A tyrosine on a β-strand, next to a helix bearing leucine, arginine and valine, marks this site on 3-dehydroquinate dehydratase from Bacteroidota. The binder is a 78-residue minibinder. Every structure and binding effect here comes from computation rather than experiment.

Target sequence: MNVFIINGVNLGQLGTREVDIYGHLSFDEYLRDLVNQYPDVNIDYLQEDDEGELAQAIAEARDYAGIILNPGAFTHTSVAVADAIRTTPCPVVEVHLSNIFGREPYRLRNMVSSYCIGSICGLGLDGYRLALEHILKKCSTR

Starting binder: SWRDDAYDNPAAIQAEKEAAAKEFGVSPDELTLNARFKFSNRPSLAGFRLSEPLPNGTEMVWAAIDKDGNIEAFTLPQ

Backbone model:
């Protein structure tokens, strides 16, 4: 079974510079631990800063049980990412580390959530594991 | 497309597997590709699951290929 984890703009350095701010693990360490915990799941990961390349990767995704997407700031601005989510046959779970509902008013504008099967916000890095568990449960029920 | 780089090239994946096998003293046949990580501004990573853990309990090994084609293998994040 294949799962695709996609992080958007400025998420490539998440945890590499600010490990102490975001907890004990860098994002890379978190992902490697996640892969290790799920030996029967193949996990592909993409971090992409470019809006067009990000949208294309989502739209072209095939043969994944699900996509776990944190689009970063593109959440609030990108019609291209929203259209890509509508184009891919893969179900998409949206993830944000922080609680986006408790921030600046412009962050309440969400271009992508209505096209995702669900959203997980404000639970830090554990949001990725929770999204993965949902995808696995969905597949186990056929 | 994220699939068009050297990371999706079977020869590159095999070279990474062979480098990891050599570094950790195992046969390439003991390694199964289990993860592929790609970044905008860092080398791509391949994660291989061992058929049997190393004596220290390690269950996965990793490899990175740089822009010059050099391969580094490791058990911990870089």
């Amino acid at each position: 079974m294949n799962v695709f984890i996609i992080n958007g703009v400025n998420l490539g350095q998440l945890g590499t510079r600010e490990v102490d701010i975001y907890g004990h693990l860098s994002f890379d360490e978190y992902l490697r631990d996640l892969v290790n915990q799920y030996p029967d799941v193949n996990i592909d990961y993409l971090q992409e800063d470019d809006e067009g390349e990000l949208a294309q990767a989502i739209a072209e995704a095939r043969d994944y049980a699900g996509i776990i997407l944190n689009p970063g700031a593109f959440t609030h601005t990108s019609v291209a990412v929203a259209d890509a989510i509508r184009t891919t046959p893969c179900p998409v779970v949206e993830v944000h580390l922080s609680n986006i509902f408790g921030r600046e008013p412009y962050r309440l504008r969400n271009m992508v959530s209505s096209y995702c099967i669900g959203s997980i916000c404000g639970l830090g890095l554990d949001g990725y594991r929770l999204a993965l568990e949902h995808i696995l449960k969905k597949c186990s029920t056929r | 497309s994220w699939r068009d780089d050297a990371y999706d090239n079977p020869a590159a994946i095999q070279a990474e597997k062979e480098a990891a096998a050599k570094e950790f003293g195992v046969s390439p046949d003991e390694l199964t590709l289990n993860a592929r990580f790609k970044f905008s501004n860092r080398p791509s990573l391949a994660g291989f699951r061992l058929s049997e853990p190393l004596p220290n309990g390690t269950e996965m090994v990793w490899a990175a290929i740089d822009k010059d084609g050099n391969i580094e293998a490791f058990t911990l994040p870089q």

At the start, the binder's first strand pairs with the target backbone at I43, Y45 and Q47, and binder F37 lies among target L31, R32, V35 and Y45. All substitutions are in the binder, and each step is compared with the current lead, initially this design.

## Step 1

Problem: How does R36K look for binding?

Solution: Promising: predicted binding improves, and this becomes the current lead. Lysine preserves the first strand's backbone hydrogen bonds to target I43 and Y45 and adds packing against D44, whose negative charge suits it. Arginine is also positive, so the benefit probably comes from fit. Binder S40 also gains a backbone hydrogen bond to target Q47.

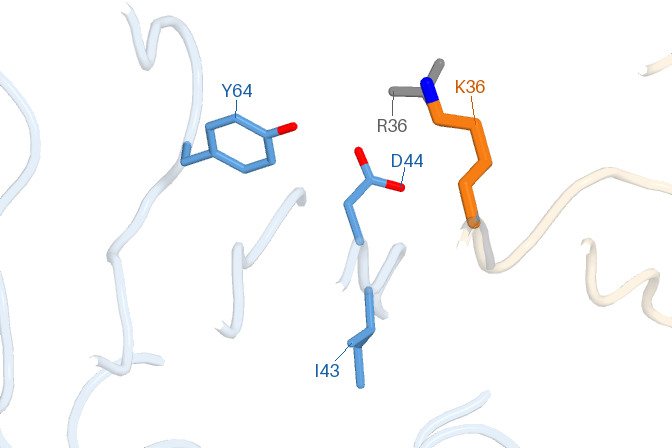
R36K near target I43, D44 and Y64, with the old side chain gray, the new one orange and target residues blue. Only one of the repeated predictions is pictured each time, with dashes for its possible hydrogen bonds; the text counts only contacts that most of the models share.

## Step 2

Problem: Is K36A with F37W and F39S a gain, a loss or neutral for binding?

Solution: A large predicted loss. Alanine gives up packing on target D44 and pairing with I43, though its backbone now bonds to D44. Tryptophan keeps the phenylalanine's partners and also reaches target D44 and I43. In the following loop, serine trades packing on target D28 and Y45 for a hydrogen bond to Q47. The strand may sit less well, but no single substitution can be blamed.

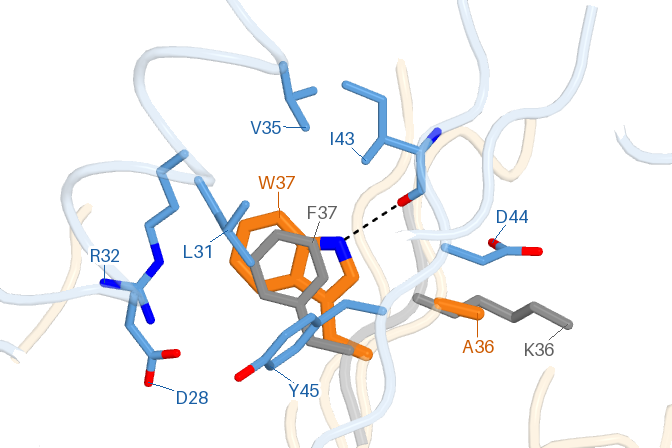
F37W and K36A with target L31, R32, V35, I43, D44 and Y45.

## Step 3

Problem: If we make D4R and F37I, do we lose affinity?

Solution: Yes, predicted affinity falls sharply. Isoleucine still touches target L31 and Y45 but loses R32 and V35, suggesting that a short, branched chain cannot span this patch. In the first helix, D4 has no steady contact, while its replacement arginine lies near the like charge of target R62.

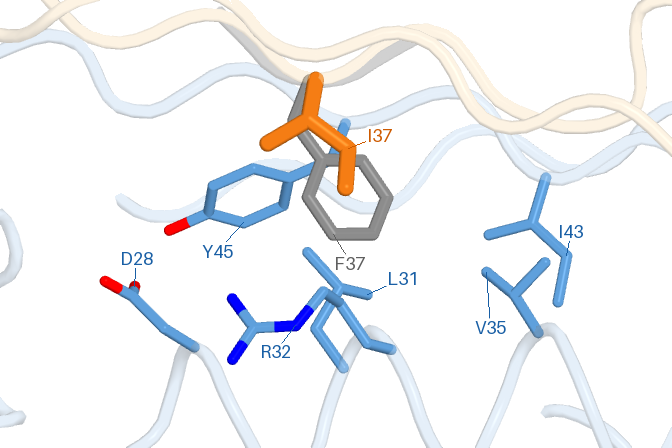
F37I among target L31, R32, V35 and Y45.

## Step 4

Problem: What's the binding outcome of D4R with L45E?

Solution: A predicted improvement, and both substitutions enter the current lead. On the second strand, leucine only grazes target D28 and R32, whereas glutamate forms a salt bridge with R32. Binder R4 now hydrogen-bonds to the backbone of target E60. Either could help, and the result points toward F37I as the trouble in step 3.

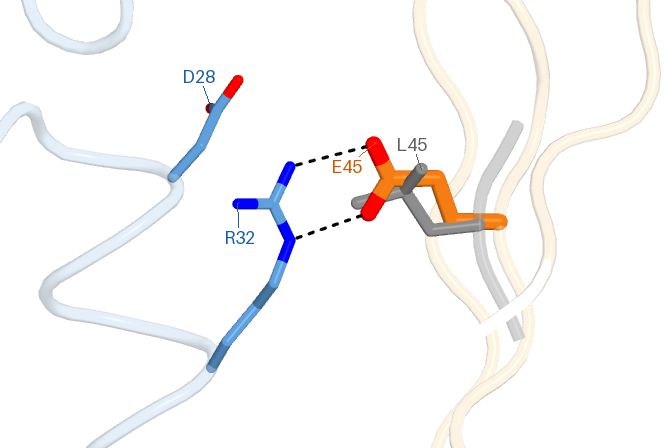
L45E beside target D28 and R32.

## Step 5

Problem: Do Y7W, L33N and F74H together improve or worsen binding?

Solution: They greatly worsen predicted binding, leaving no reliable placement on the target. In the current lead, helix residue Y7 packs against target F4, D44 and Y45 and bonds to the Y45 backbone. Binder L33 skims target N42, and binder F74, on the fourth strand, rests on target R32. Extra bulk at position 7 or lost hydrophobic packing elsewhere might be responsible.

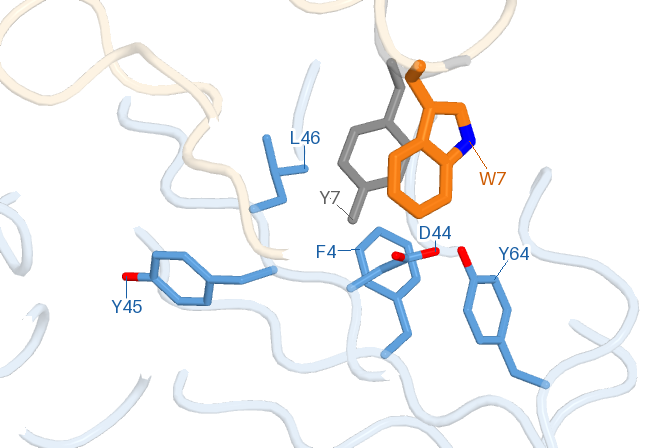
Y7W, overlaid on the earlier pose, near target F4, D44 and Y45.

## Step 6

Problem: After N34F, K38H and L76N, how well does this binder bind?

Solution: Much less well, the prediction says. On the first strand, phenylalanine packs against target V35 but cannot make asparagine's hydrogen bonds to V41 and N42. Histidine keeps the strand pairing but loses target L46. Loop residue 76 lets go of target R32 and N36. New hydrogen bonds from binder R49 apparently do not compensate.

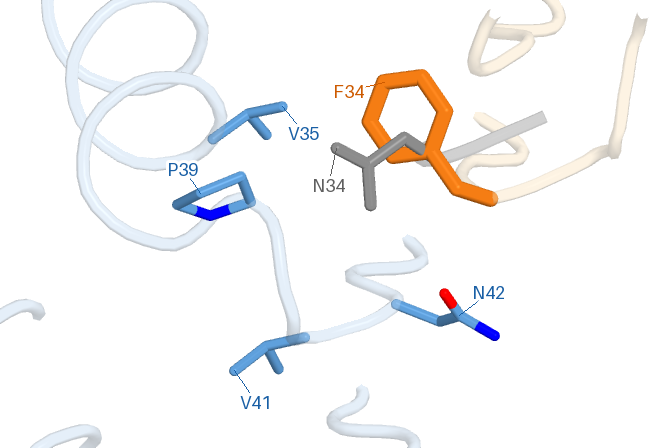
N34F near target V35, P39, V41 and N42.

## Step 7

Problem: How does S1E with E45D look for binding?

Solution: Very poor; predicted binding deteriorates and the docking becomes uncertain. Aspartate is a methylene shorter than glutamate and may miss the salt bridge to target R32. At the binder's tip, S1 brushes target Q56 and E60, so glutamate there could meet repulsion. These explanations cannot be separated.

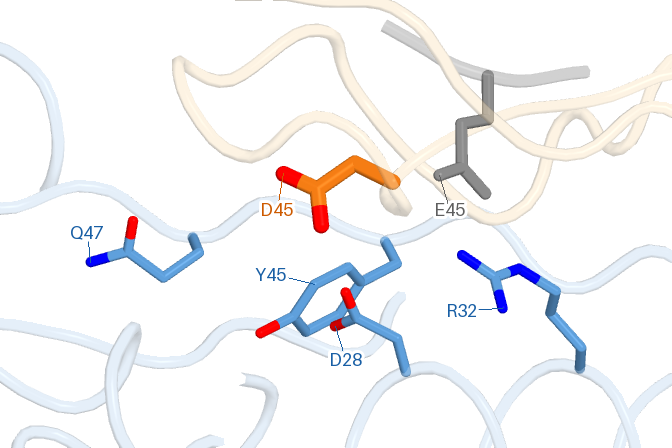
E45D, overlaid on the earlier pose, near target D28 and R32.

## Step 8

Problem: Would you label Y7M with F39S and S40E a gain, a loss or neutral?

Solution: A predicted gain, and all three join the current lead. Flexible methionine keeps the packing on target F4 and D44 but drops Y45. Binder S39 also leaves target Y45 and only grazes Q47. Binder E40 gives up serine's bonds to target Q47, E48 and D49 and sits near the like charge of D49. Binder R42 loses its salt bridge to target D28. The contacts do not explain this gain.

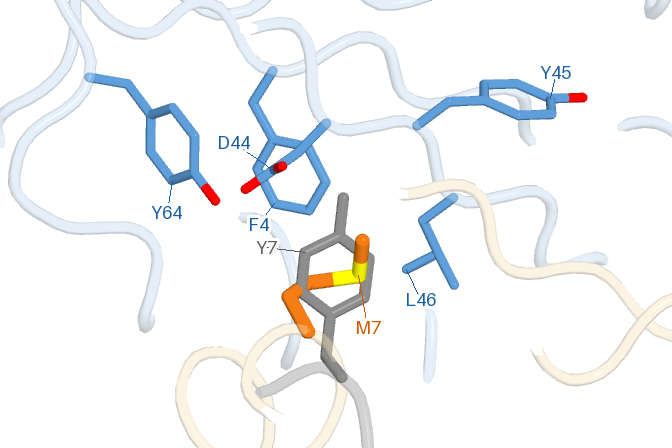
Y7M near target F4, D44, Y45 and L46.

## Step 9

Problem: If we make S1V, S39L and F74L, do we lose affinity?

Solution: Yes, a great deal of predicted affinity. Valine loses serine's faint touch on target E60, while L39 restores packing on target D28 and Y45. However, L74 hardly reaches target R32, binder F37 also loses R32, and binder K38 loses target L46. Flat rings may cover the arginine better, though F74L is not tested alone.

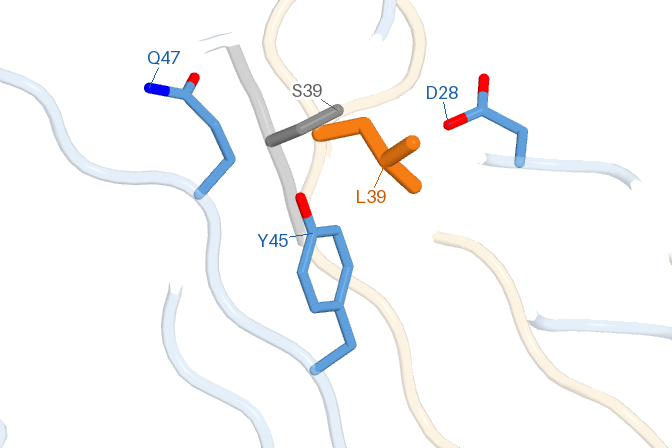
S39L near target D28, Y45 and Q47.

## Step 10

Problem: What's the binding outcome of N34Q, F37M and M60F?

Solution: A predicted reduction. The longer glutamine keeps target V41 and I43 but exchanges N42 for P39. Methionine at 37 loses target V35. On the third strand, F60 adds target P39 to its contacts with V35 and N36. Binder R49 moves its hydrogen bonds from target V35 and N36 to P39 and gains a salt bridge with D40. This rearrangement seems a poorer fit.

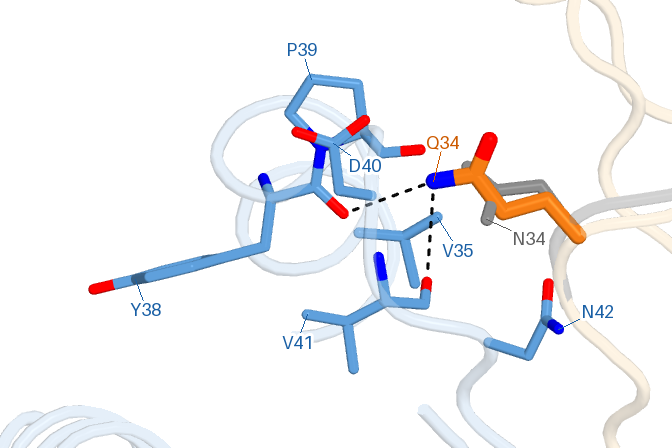
N34Q near target P39, V41 and N42.

## Step 11

Problem: Can you tell whether N34H improves or worsens binding?

Solution: It worsens predicted binding. Histidine retains the bonds to target N42 and I43 but contacts P39 in place of the V41 backbone. Binder R49 loses its bond to target V35, and binder M7 leaves target D44. This lone substitution suggests that asparagine's compact amide suits the spot, consistent with steps 6 and 10.

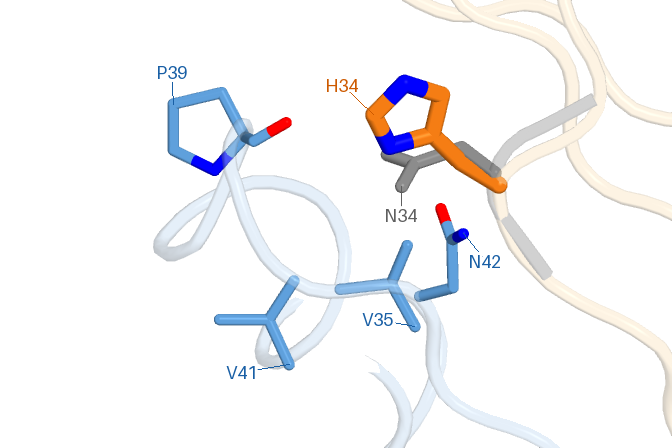
N34H near target V35, P39, V41 and N42.

## Step 12

Problem: After R3V, F37Y and E40A, how well does this binder bind?

Solution: Probably far less well, with a shift in the modelled pose. In the first helix, valine keeps target A57 but exchanges Q56 and E60 for F4. Tyrosine bonds to the backbone of target R32 and loses V35, so its hydroxyl may displace the ring. Alanine removes the like charge near target D49 and skims Q47, without rescuing the combination.

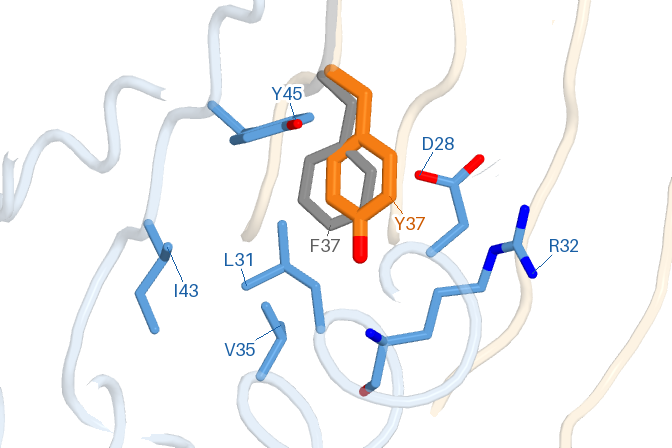
F37Y among target L31, R32, V35 and Y45.

## Step 13

Problem: How does F37I with K38A look for binding?

Solution: Very poor; predicted binding drops and the binder shifts. Neither position keeps a steady contact. Gone are F37's packing on target L31, R32, V35 and Y45, along with K38's packing on L46 and pairing with Y45 and Q47. Alanine can still make backbone bonds, so these side chains probably help hold the strand in place.

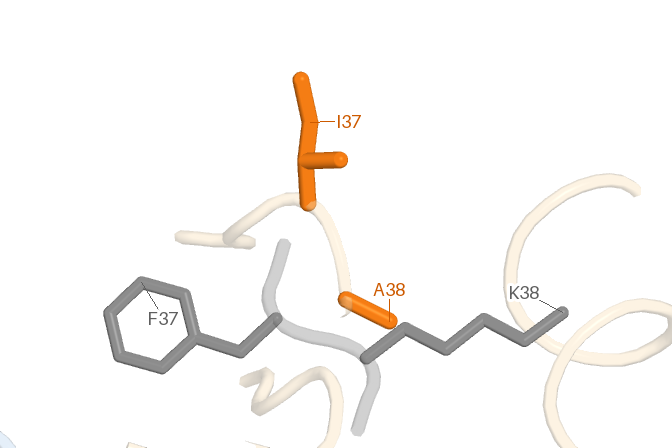
F37I and K38A, with the old binder overlaid on the new pose and no target residue near enough to draw.

## Step 14

Problem: Is R3L with K36E and S39V a gain, a loss or neutral?

Solution: A large predicted loss, with no dependable pose. In the current lead, K36 forms a salt bridge with target D44, which glutamate would likely repel. Leucine removes a positive residue that lies along target Q56, A57 and E60. Valine replaces a serine only loosely touching target Q47. The charge changes are plausible causes, but neither is isolated.

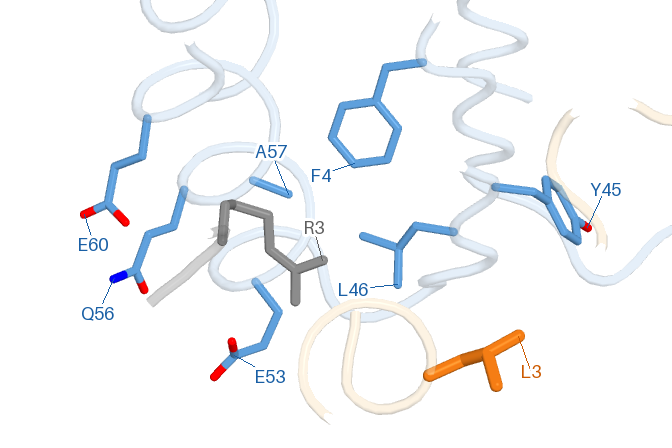
R3L, overlaid on the earlier pose, near target Q56, A57 and E60.

## Step 15

Problem: If we make L33F and S39N, do we lose affinity?

Solution: Yes, predicted affinity falls. Phenylalanine only brushes target N42 and D44, adding little over leucine, while asparagine packs against target Q47 more than serine does. Binder K36, meanwhile, loses its packing and salt bridge with target D44. The new ring may disturb that pair.

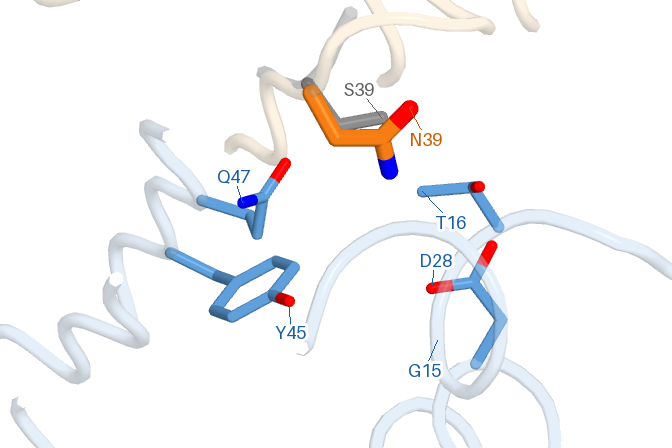
S39N near target D28, Y45 and Q47.

## Step 16

Problem: What's the binding outcome of W2L, R3G and M60V?

Solution: A steep predicted reduction, and the binder's position is unresolved. In the current lead, W2 covers target E53 and Q56, R3 covers Q56, A57 and E60, and M60 covers V35 and N36. Each replacement is smaller, probably stripping packing from both target helices, and glycine may also loosen the binder's own helix.

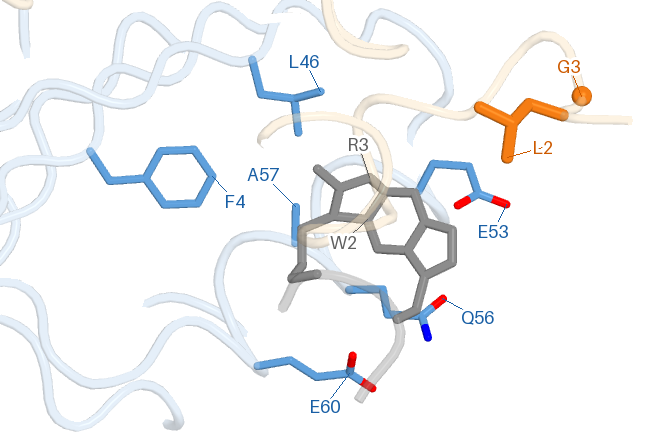
R3G and W2L, overlaid on the earlier pose, near target E53, Q56, A57 and E60.

## Step 17

Problem: Does F37A improve or worsen binding?

Solution: It severely worsens predicted binding, and no convincing complex emerges. A methyl group cannot fill the space among target L31, R32, V35 and Y45. Since nothing else changes, this is the clearest evidence that the ring anchors the modelled interface.

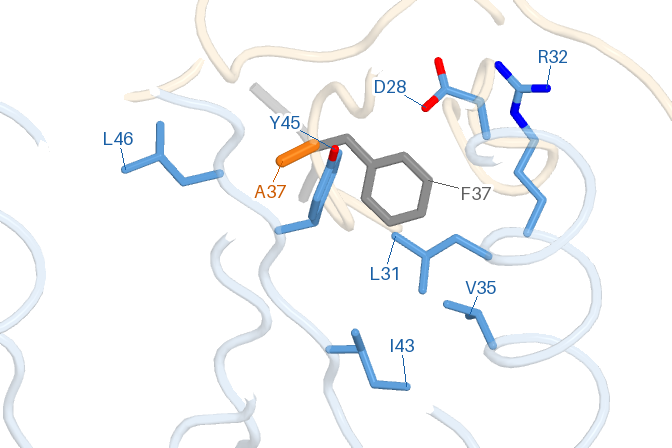
F37A, overlaid on the earlier pose, among target L31, R32, V35 and Y45.

## Step 18

Problem: After R3L, M7L and R49I, how well does this binder bind?

Solution: Far less well by prediction, with no settled pose. On the second strand, R49 packs against target N36 and P39 and hydrogen-bonds to the V35 and N36 backbone, bonds an isoleucine side chain cannot make. Leucines also replace R3 beside target E60 and M7 against target F4 and D44. Lost reach and polarity may both contribute.

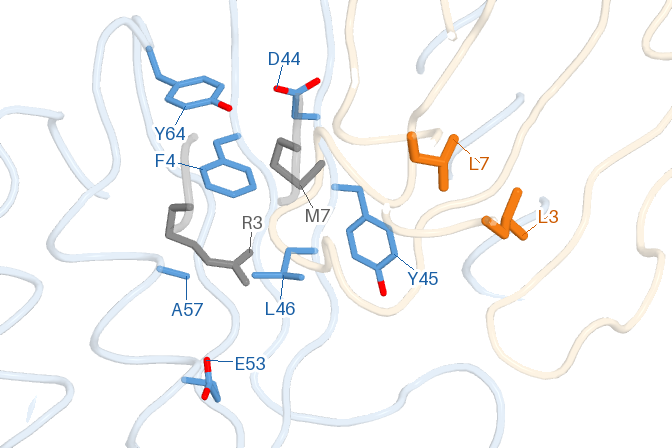
R3L and M7L, overlaid on the earlier pose, near target F4, D44, E53 and A57.

## What this target wants

The best design comes from step 8 and carries D4R, Y7M, R36K, F39S, S40E and L45E. Its modelled interface is confident, and its predicted binding is far better than the start's.

Final binder: SWRRDAMDNPAAIQAEKEAAAKEFGVSPDELTLNAKFKSENRPSEAGFRLSEPLPNGTEMVWAAIDKDGNIEAFTLPQ

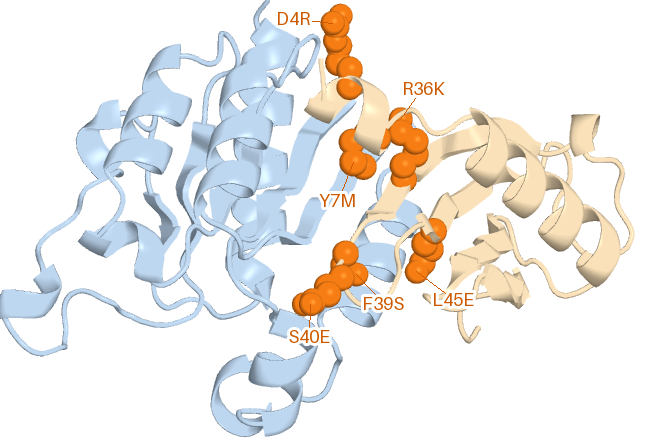
The final complex, with the target pale blue, the binder pale orange and side chains that differ from the start as orange spheres.

The predictions favor a binder strand paired with target I43, Y45 and Q47. Single substitutions support phenylalanine at binder position 37 for the patch beside target Y45, asparagine at 34 for the V41 backbone and N42, and lysine at 36 for D44.

Evidence from combined substitutions is less direct. It favors glutamate at binder position 45 and an aromatic ring at 74 around target R32, with lysine at 38 against L46. It also favors keeping binder R49 and M60 by target V35 and N36, and binder W2 and R3 along the target helix from E53 to E60.

The predictions argue against shrinking or otherwise replacing binder F37, enlarging N34, or placing negative charge opposite target D44. Added contacts alone are a poor guide: the binder's loop at 39 and 40 gives up several in a step whose predicted binding improves.